A Nanobody Against a Phage DNA Glycosylase

The target was a protein, or possibly one domain of a protein, from an unclassified Spounavirinae phage, annotated as a DNA N-glycosylase acting on deaminated bases. The binding site lay across several β-strands and their neighbouring loops. The binder was a nanobody of 116 residues, numbered sequentially along the chain rather than by an antibody scheme. Every structure and outcome described here was computed, and none was measured in a laboratory.

Target sequence: MSNMKRARYQRPDKRNLKPLEVRVKGNRLTLTLGADDPKHLNDEYADKVAKTIAKRKGFRKNRGRDSVKVFGQNYLAQRTYYYER

Starting nanobody: QVQLQESGGGLVQAGGSLRLSCVASGRITSSDLMVWFRQAPGKERKFVAAIGELGTLYAESVKGRFTISRDNAKNTVHLQMNSLKPEDTAVYYCHSRELSGGDGYWGKGTQVTVSS

Folding the sequences together gives this model.
Amino acid sequence: MSNMKRARYQRPDKRNLKPLEVRVKGNRLTLTLGADDPKHLNDEYADKVAKTIAKRKGFRKNRGRDSVKVFGQNYLAQRTYYYER
Amino acid sequence: QVQLQESGGGLVQAGGSLRLSCVASGRITSSDLMVWFRQAPGKERKFVAAIGELGTLYAESVKGRFTISRDNAKNTVHLQMNSLKPEDTAVYYCHSRELSGGDGYWGKGTQVTVSS
């Protein structure tokens, strides 16, 4: 029995995770995602969301990401991604 | 430097509505996140809603009831609060965050009290 209890698991596409800010400066894009659970930003799904947004804007080269930052105890969490054309 | 001032709090019955405003008296840019937090007596500040240039994020407890919006021409952020519940009772704080990771700025807060 390897199943996770579905009532406690939130499918990636249902997570409270949103793009909040983007800045384009020349060849570089900086993208910030927010979530109300830092674990949702420490997940491959968040990286995929960031990649999709960056690719749609013409930025294909992944140049890394910051660590997850959190604010407060029931928090706003954010993660910033860096891309180049 | 930025000073933030909240307004629009008050006493309201459960099921009612309030609209909070937060006016910035300094330079803020569209790249700054504007955030509402709330703090009930004896508890830590809790995230309510954030607005950035690309979009918004809400705490699950307020989704569908609260709406954050920004008027950049007036340096103002609003929080429209509908279907209020007693558990929404708190001091509501406006917060400005820079993408550069500084500590940001806080307002003095405005009291919201929801009676049952």
């Amino acid at each position: 029995m390897s199943n996770m209890k579905r009532a406690r698991y939130q499918r990636p596409d249902k997570r409270n995770l949103k793009p909040l800010e983007v800045r384009v400066k020349g060849n570089r894009l900086t993208l910030t995602l927010g979530a109300d659970d830092p674990k949702h930003l420490n997940d491959e799904y968040a990286d995929k969301v960031a990649k999709t947004i960056a690719k749609r804007k013409g930025f294909r080269k992944n140049r890394g990401r910051d660590s997850v930052k959190v604010f407060g105890q029931n928090y706003l969490a954010q993660r910033t991604y860096y891309y180049e054309r | 430097q930025v000073q933030l001032q909240e307004s629009g709090g008050g006493l309201v019955q459960a099921g009612g509505s309030l609209r909070l405003s937060c006016v910035a008296s300094g330079r803020i840019t569209s790249s700054d996140l504007m955030v509402w937090f709330r703090q009930a007596p004896g508890k830590e500040r809790k995230f309510v809603a954030a607005i950035g240039e690309l979009g918004t994020l809400y705490a699950e407890s307020v989704k569908g009831r609260f709406t954050i919006s920004r008027d950049n021409a007036k340096n103002t952020v609003h929080l429209q609060m509908n279907s209020l519940k007693p558990e929404d009772t708190a001091v509501y704080y406006c917060h400005s965050r820079e993408l550069s990771g500084g500590d940001g700025y806080w307002g003095k807060g405005t009291q919201v009290t929801v009676s049952s």

In the starting model, the nanobody's CDR2 ran alongside the target strand from Lys18 to Val22, with binder Glu53 and Leu54 forming main-chain hydrogen bonds to target Leu20. From CDR1, Ser31 hydrogen-bonded to target Arg23, while CDR3 reached target Glu21, Thr32 and Phe71. Framework residues met the target loop from Gln73 to Leu76. A script chose the mutations, all in the nanobody, and each variant was built on the best design so far.

1. In silico, Leu33→Tyr + Gly52→Leu + Leu57→Gln + Leu99→His lowered the expected affinity sharply, and the starting design was kept. Binder Leu33 had rested on target Leu20, Leu57 on Asn16, Lys18, Gly34 and Ala35, and Leu99 on Glu21 and Thr32. The variant could not be placed reliably on the target. Exchanging leucines for more polar residues may have weakened the packing, and a leucine may not have fitted where Gly52 skirted target Leu20 and Glu21.

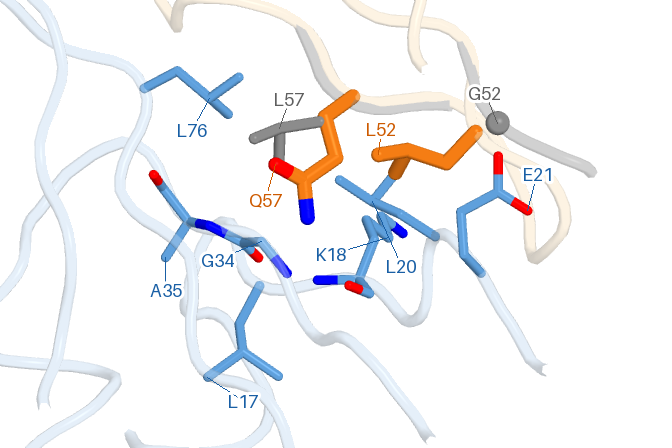
Leu57→Gln and Gly52→Leu laid onto the earlier pose near target Lys18, Leu20 and Leu76, with old side chains gray, new ones orange and target residues blue. Throughout, dashed lines are the polar contacts of just the one model drawn; the text counts only contacts that most of the models share.

2. Against the best design so far, Leu54→Ile + Gly55→Asn + Leu57→Ile + Arg97→Phe lost heavily on predicted affinity. Binder Leu54 had lain along target Pro19 to Val22, Gly55 had grazed Pro19 and Leu20, and Arg97 had leaned on Phe71. No dependable binding geometry emerged. Isoleucine is as hydrophobic as leucine but branches nearer the backbone, which might have disturbed CDR2, although the mutations could not be judged separately.

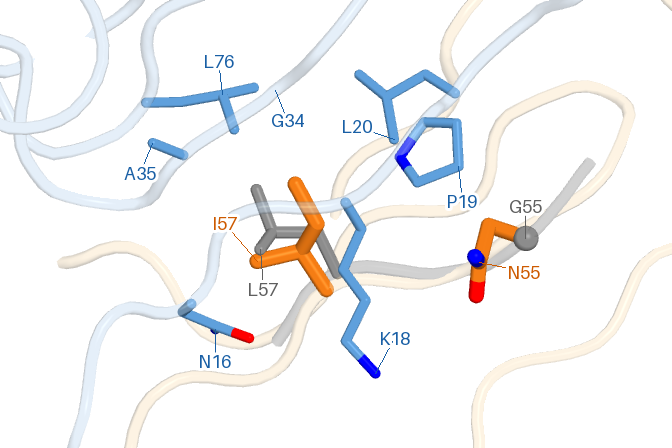
Leu57→Ile and Gly55→Asn, with target Asn16, Lys18, Pro19 and Leu20.

3. Ser31→His + Gly52→His + Glu53→Leu + Leu57→Gln amounted to a large loss for modelled binding. Replacing Glu53 removed a negative charge close to target Glu21, which in principle was favourable. The variant also gave up the serine that bonded to target Arg23, however, and its position on the target was unresolved. Like variant 1, it combined a bulky residue at 52 with glutamine at 57, so either was suspect.

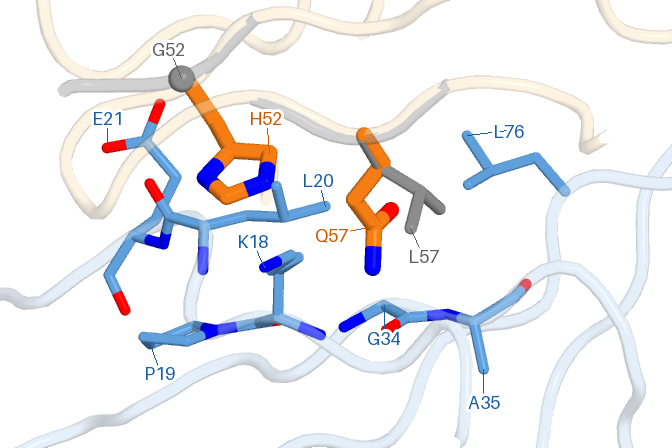
Leu57→Gln and Gly52→His laid onto the earlier pose, beside target Lys18, Leu20, Glu21 and Leu76.

4. The computed verdict on Glu53→Arg + Leu57→Phe + Arg97→Gln + Asp103→Glu was a steep fall in affinity. Arginine at 53 might have complemented target Glu21, and Asp103 had no persistent contact to lose. The other mutations altered side chains lying against target Lys18 and Gly34 (position 57) and Phe71 (position 97). With no credible complex to inspect, the cause remained unknown.

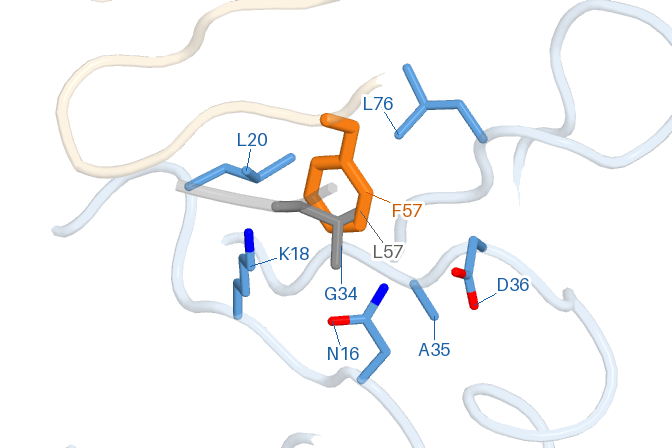
Leu57→Phe among target Asn16, Lys18, Leu20, Gly34 and Leu76.

5. If tested, Gly52→Glu + Leu54→Phe + Arg97→Tyr + Gly101→Tyr would be expected to finish far behind the best design so far, still the starting nanobody. This variant also lacked a trustworthy placement. Glutamate at 52 brought another acid toward target Glu21, and phenylalanine at 54 added bulk where the two backbones paired. Either could have been disruptive. Binder Gly101 had made no lasting contact.

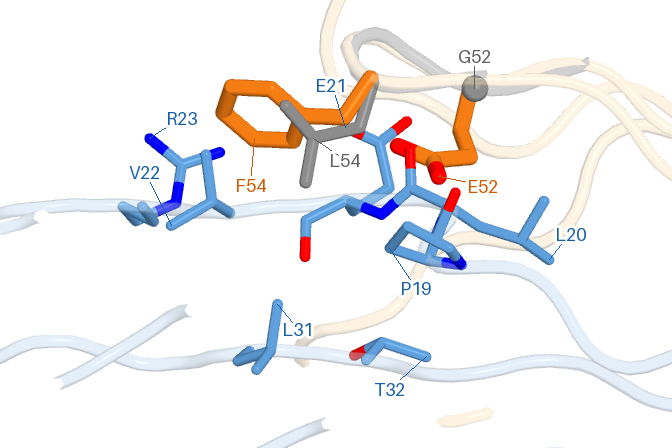
Leu54→Phe and Gly52→Glu laid onto the earlier pose, along target Pro19 to Arg23.

6. For Gly52→Ala + Leu57→Phe + Ser100→Arg + Gly102→Pro, the prediction was greatly enhanced binding, and all four mutations were carried forward. Ala52 settled against target Leu20, which glycine had only brushed. Phe57 kept the leucine's contacts and extended to target Leu20 and Leu76, a hydrophobic patch well suited to an aromatic ring. Its presence in variant 4 showed that it was no guarantee of improvement.

Whereas Ser100 had made no steady contact, Arg100 formed a salt bridge with target Glu21, hydrogen-bonded to Thr32 and lay against Thr80, despite the nearby positive charge of Arg23. Pro102 stayed clear of the target. The nanobody also shifted: its Leu33 moved from target Leu20 to Phe71 and Leu76, and its Ser31 bonded to Glu21. The added packing and charge pairing probably both contributed, but neither was isolated.

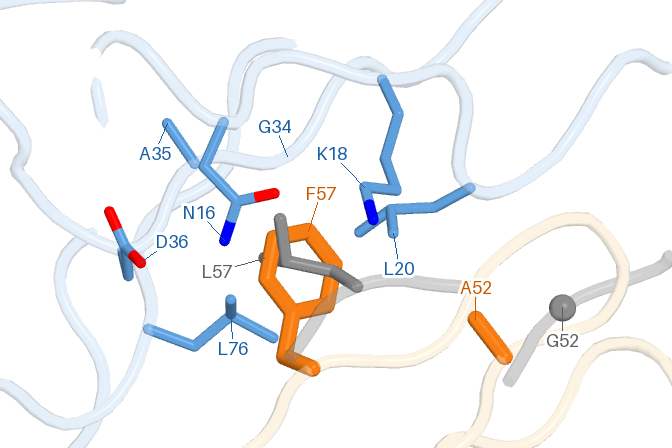
Leu57→Phe and Gly52→Ala, with target Lys18, Leu20, Gly34 and Leu76.

7. In silico, Gly55→Ser + Arg97→Gln raised the expected affinity, and this variant became the best design so far. Gly55 had made only glancing contact, whereas Ser55 rested on target Lys18 and hydrogen-bonded to the backbone of Pro19. Gln97 lay against target Phe71 as arginine had, so that contact did not require a charge. Binder Leu33 traded target Leu76 for Tyr75, and framework Phe37 gained Gln73, while Phe57 and Leu99 lost touch with Ala35 and Thr32, respectively. The serine's new bond was a plausible, though unproven, source of the gain.

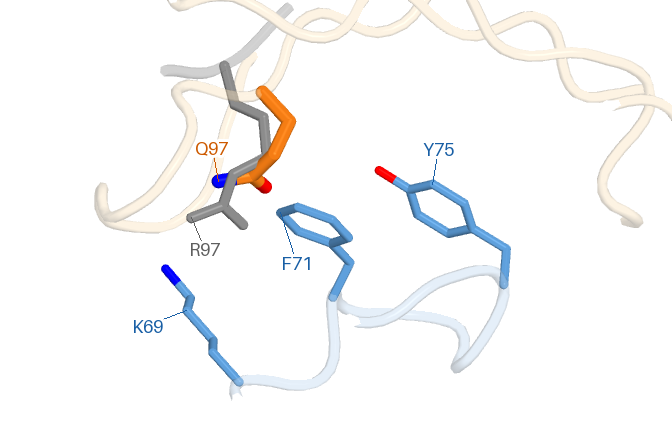
Arg97→Gln beside target Lys69, Phe71 and Tyr75.

8. Compared with the best design so far, Ser31→Asp + Leu33→Val + Leu54→Ile + Leu99→Arg lost badly on predicted affinity. Asp31 replaced a hydrogen bond to target Glu21 with a like-charge encounter. The shorter Val33 kept target Phe71 but lost Tyr75. Ile54 no longer reached target Val22, and both it and Glu53 lost their main-chain bonds to Leu20. Arg99 gained a salt bridge with target Glu21 and bonds to Lys69 and Gln78, but its neighbour Arg100 let go of Thr32 and Thr80. The new polar contacts apparently did not make up for these losses.

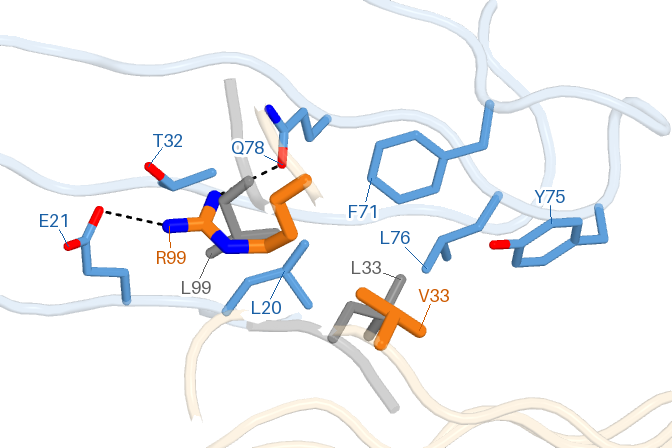
Leu99→Arg and Leu33→Val, with target Glu21, Phe71, Tyr75 and Gln78.

9. Thr29→Ser + Asp32→Asn made essentially no difference to modelled binding and was not adopted. Neither CDR1 position held a steady contact before or after, which fitted the neutral result. Binder Ser31 gained packing against target Glu21, and Leu99 against Thr32, without evident benefit.

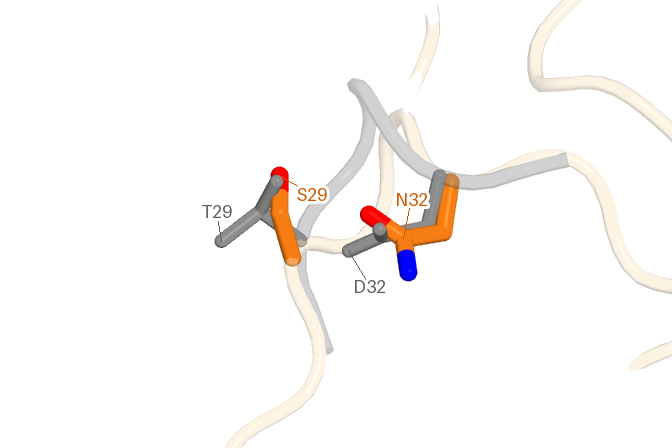
Thr29→Ser and Asp32→Asn, with no target residue near enough to be drawn.

10. The computed reading of Ser30→Thr + Leu33→Ile + Phe57→Lys + Pro102→Ala was a large loss in affinity. Binder Ser30 had been peripheral and Pro102 out of contact, but Leu33 had lain against target Phe71 and Tyr75. Lysine at 57 put a positive charge where a ring had covered target Leu20 and Leu76, next to Lys18. That mismatch was a likely cause, though no reliable complex was available to check it.

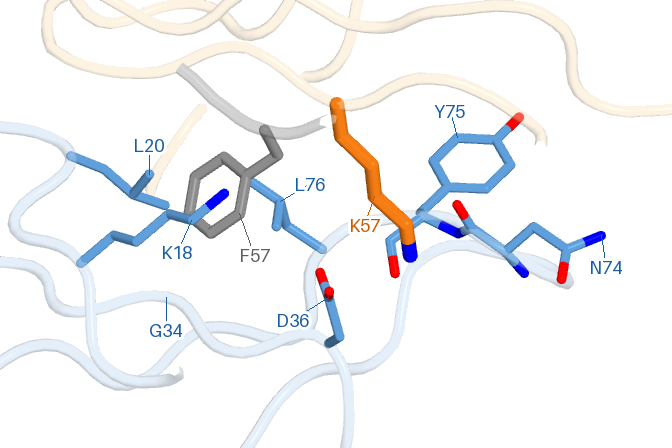
Phe57→Lys near target Lys18, Leu20, Asp36 and Leu76.

11. In a test, Ser30→Ile + Leu33→Thr + Phe57→Trp + Gly101→Asn would be expected to trail the best design so far by a wide margin. Its placement was again uncertain. Tryptophan preserved aromatic character at 57 but may have been too large, and threonine offered target Phe71 and Tyr75 less hydrophobic surface than Leu33 had. Replacing Gly101 could also have disturbed its backbone hydrogen bond to target Lys69.

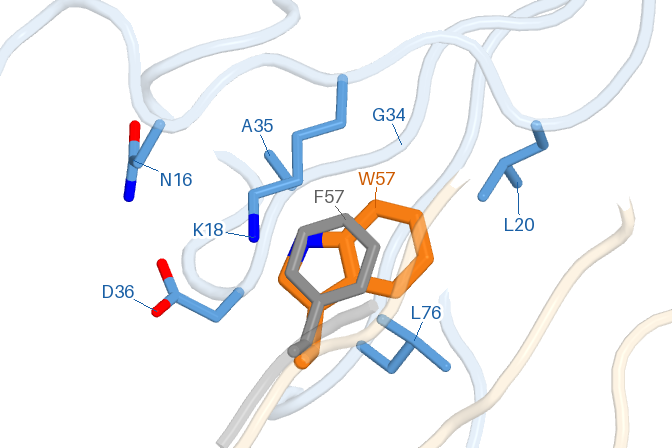
Phe57→Trp among target Lys18, Leu20, Gly34 and Leu76.

12. For Glu53→Ser + Leu54→Met + Leu99→Pro + Arg100→Ser, the prediction was severely reduced binding. The mutations struck both the CDR2 segment paired with target Leu20 and the CDR3 segment over Glu21, and no convincing arrangement was found. Serine at 100 could not reproduce arginine's salt bridge, and proline at 99 may have reshaped a loop that had rested on target Leu20 and Glu21.

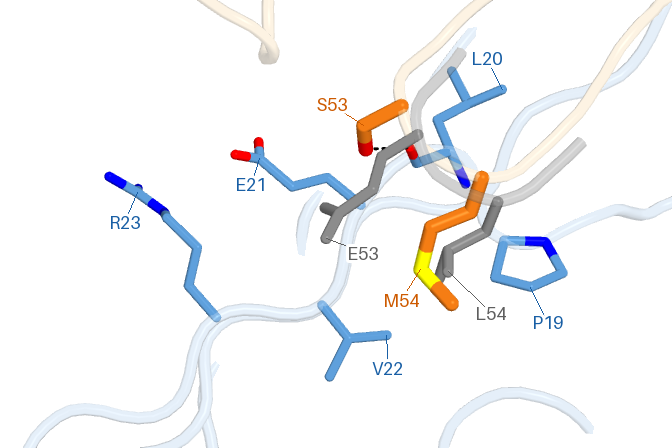
Leu54→Met and Glu53→Ser along target Pro19 to Arg23.

13. In silico, Val35→Leu + Glu53→Ile + Leu54→Pro + Arg100→Ser lowered the expected affinity greatly. Ile53 and Pro54 only skimmed the target, and their main-chain bonds to Leu20 were gone. Proline has no amide hydrogen to donate and is poorly suited to strand pairing. Ser100 bonded to target Gln78 but lost Glu21, Thr32 and Thr80, while Leu35 lost the packing that valine had made on Tyr75. The interface had loosened in several places at once, which probably explained the size of the drop.

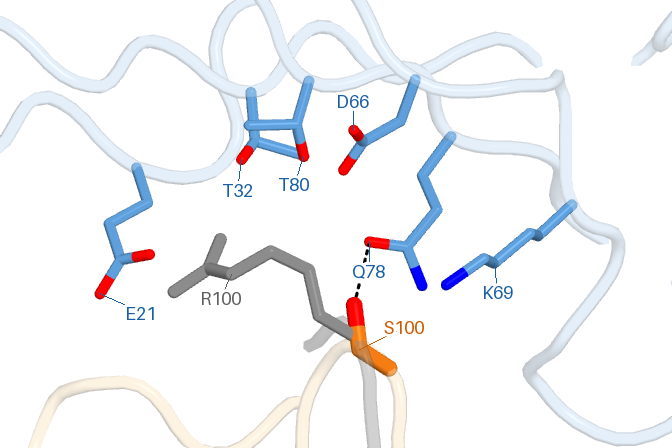
Arg100→Ser, with target Glu21, Thr32, Gln78 and Thr80.

14. Against the best design so far, Ala52→Gly + Ser55→Gly + Phe57→Leu + Asp103→Ser lost by a large margin on predicted affinity. The first three mutations restored the starting CDR2, and position 103 remained out of contact. Gly52 only grazed target Leu20, Gly55 lost the bond to Pro19, and Leu57 fell short of Leu20 and Leu76. The nanobody shifted, returning its Leu33 to target Leu20. Since Arg100 and Gln97 were still present, they were evidently insufficient alone, and the CDR2 changes appeared to matter as a group.

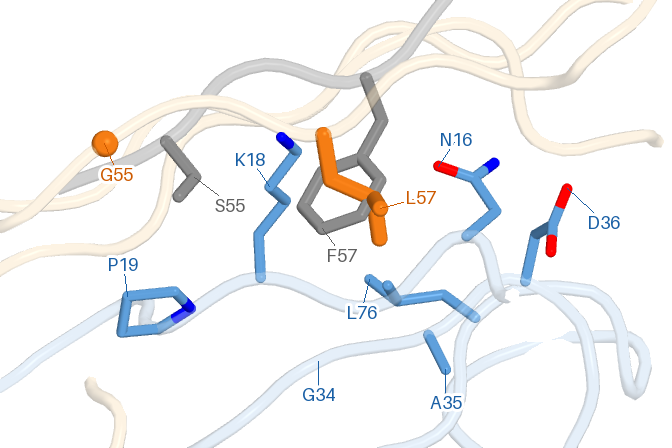
Phe57→Leu and Ser55→Gly, with target Asn16, Lys18, Pro19 and Leu76.

15. Ser31→Thr + Leu33→Arg + Ser55→Asp + Pro102→Ala represented a major loss for modelled binding. Binder Ser31 had bonded to target Glu21, and Ser55 to the Pro19 backbone. Aspartate at 55 might have attracted target Lys18, but it could not ordinarily donate a hydrogen bond. Arginine at 33 introduced a charge where leucine had met target Phe71 and Tyr75. These explanations remained tentative because the complex could not be modelled with confidence.

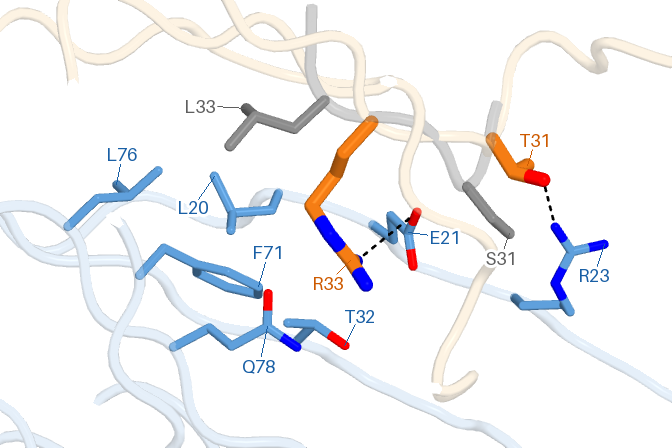
Leu33→Arg and Ser31→Thr near target Glu21, Arg23, Phe71 and Leu76.

16. The computed assessment of Asp32→Asn + Glu98→Leu + Asp103→Glu + Gly104→Glu was a gain in affinity, and the mutations were kept. None of these positions held a steady target contact before or after. Elsewhere, binder Ser30 and the backbone of Ser31 gained hydrogen bonds to target Glu21, and Arg100 gained packing on target Thr30. The effect may have come indirectly through loop shape, but the contacts did not establish how. Asp32→Asn had brought no benefit in variant 9, hinting that the CDR3 mutations were involved.

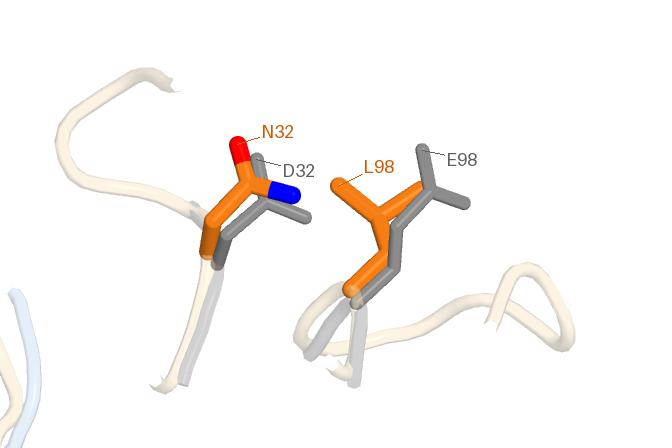
Glu98→Leu and Asp32→Asn, with no target residue within drawing range.

The best design overall was variant 16, which accumulated the mutations of variants 6, 7 and 16. It had a confidently modelled interface and was predicted to bind far better than the starting nanobody.

Final nanobody: QVQLQESGGGLVQAGGSLRLSCVASGRITSSNLMVWFRQAPGKERKFVAAIAELSTFYAESVKGRFTISRDNAKNTVHLQMNSLKPEDTAVYYCHSQLLRGPEEYWGKGTQVTVSS

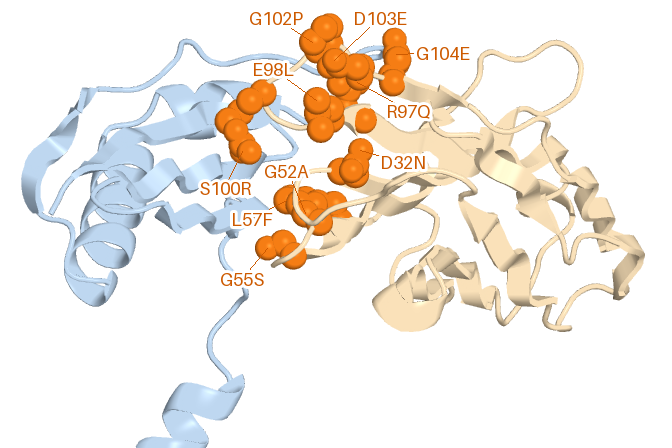
The final complex, with the target pale blue, the nanobody pale orange and side chains that differ from the start as orange spheres.

The predictions favoured a binder whose CDR2 paired with the target backbone at Leu20 through Glu53 and Leu54. Around that pairing they favoured a small alanine at 52, a hydrogen-bonding serine at 55, and a phenylalanine at 57 spanning target Leu20 and Leu76. Target Glu21 was best met by Arg100 and the serines at 30 and 31, with Leu99 packed alongside. The target's aromatic residues Phe71 and Tyr75 suited uncharged packing partners: Leu33, Val35, Gln97 and framework Phe37 and Phe47.

The predictions disfavoured variants with bulky residues at 52, any tested replacement of Leu54 or Leu33, lysine or tryptophan at 57, an acid at 31, or serine in place of Arg100. Because these mutations always came in combinations, each is a caution rather than an independently established rule.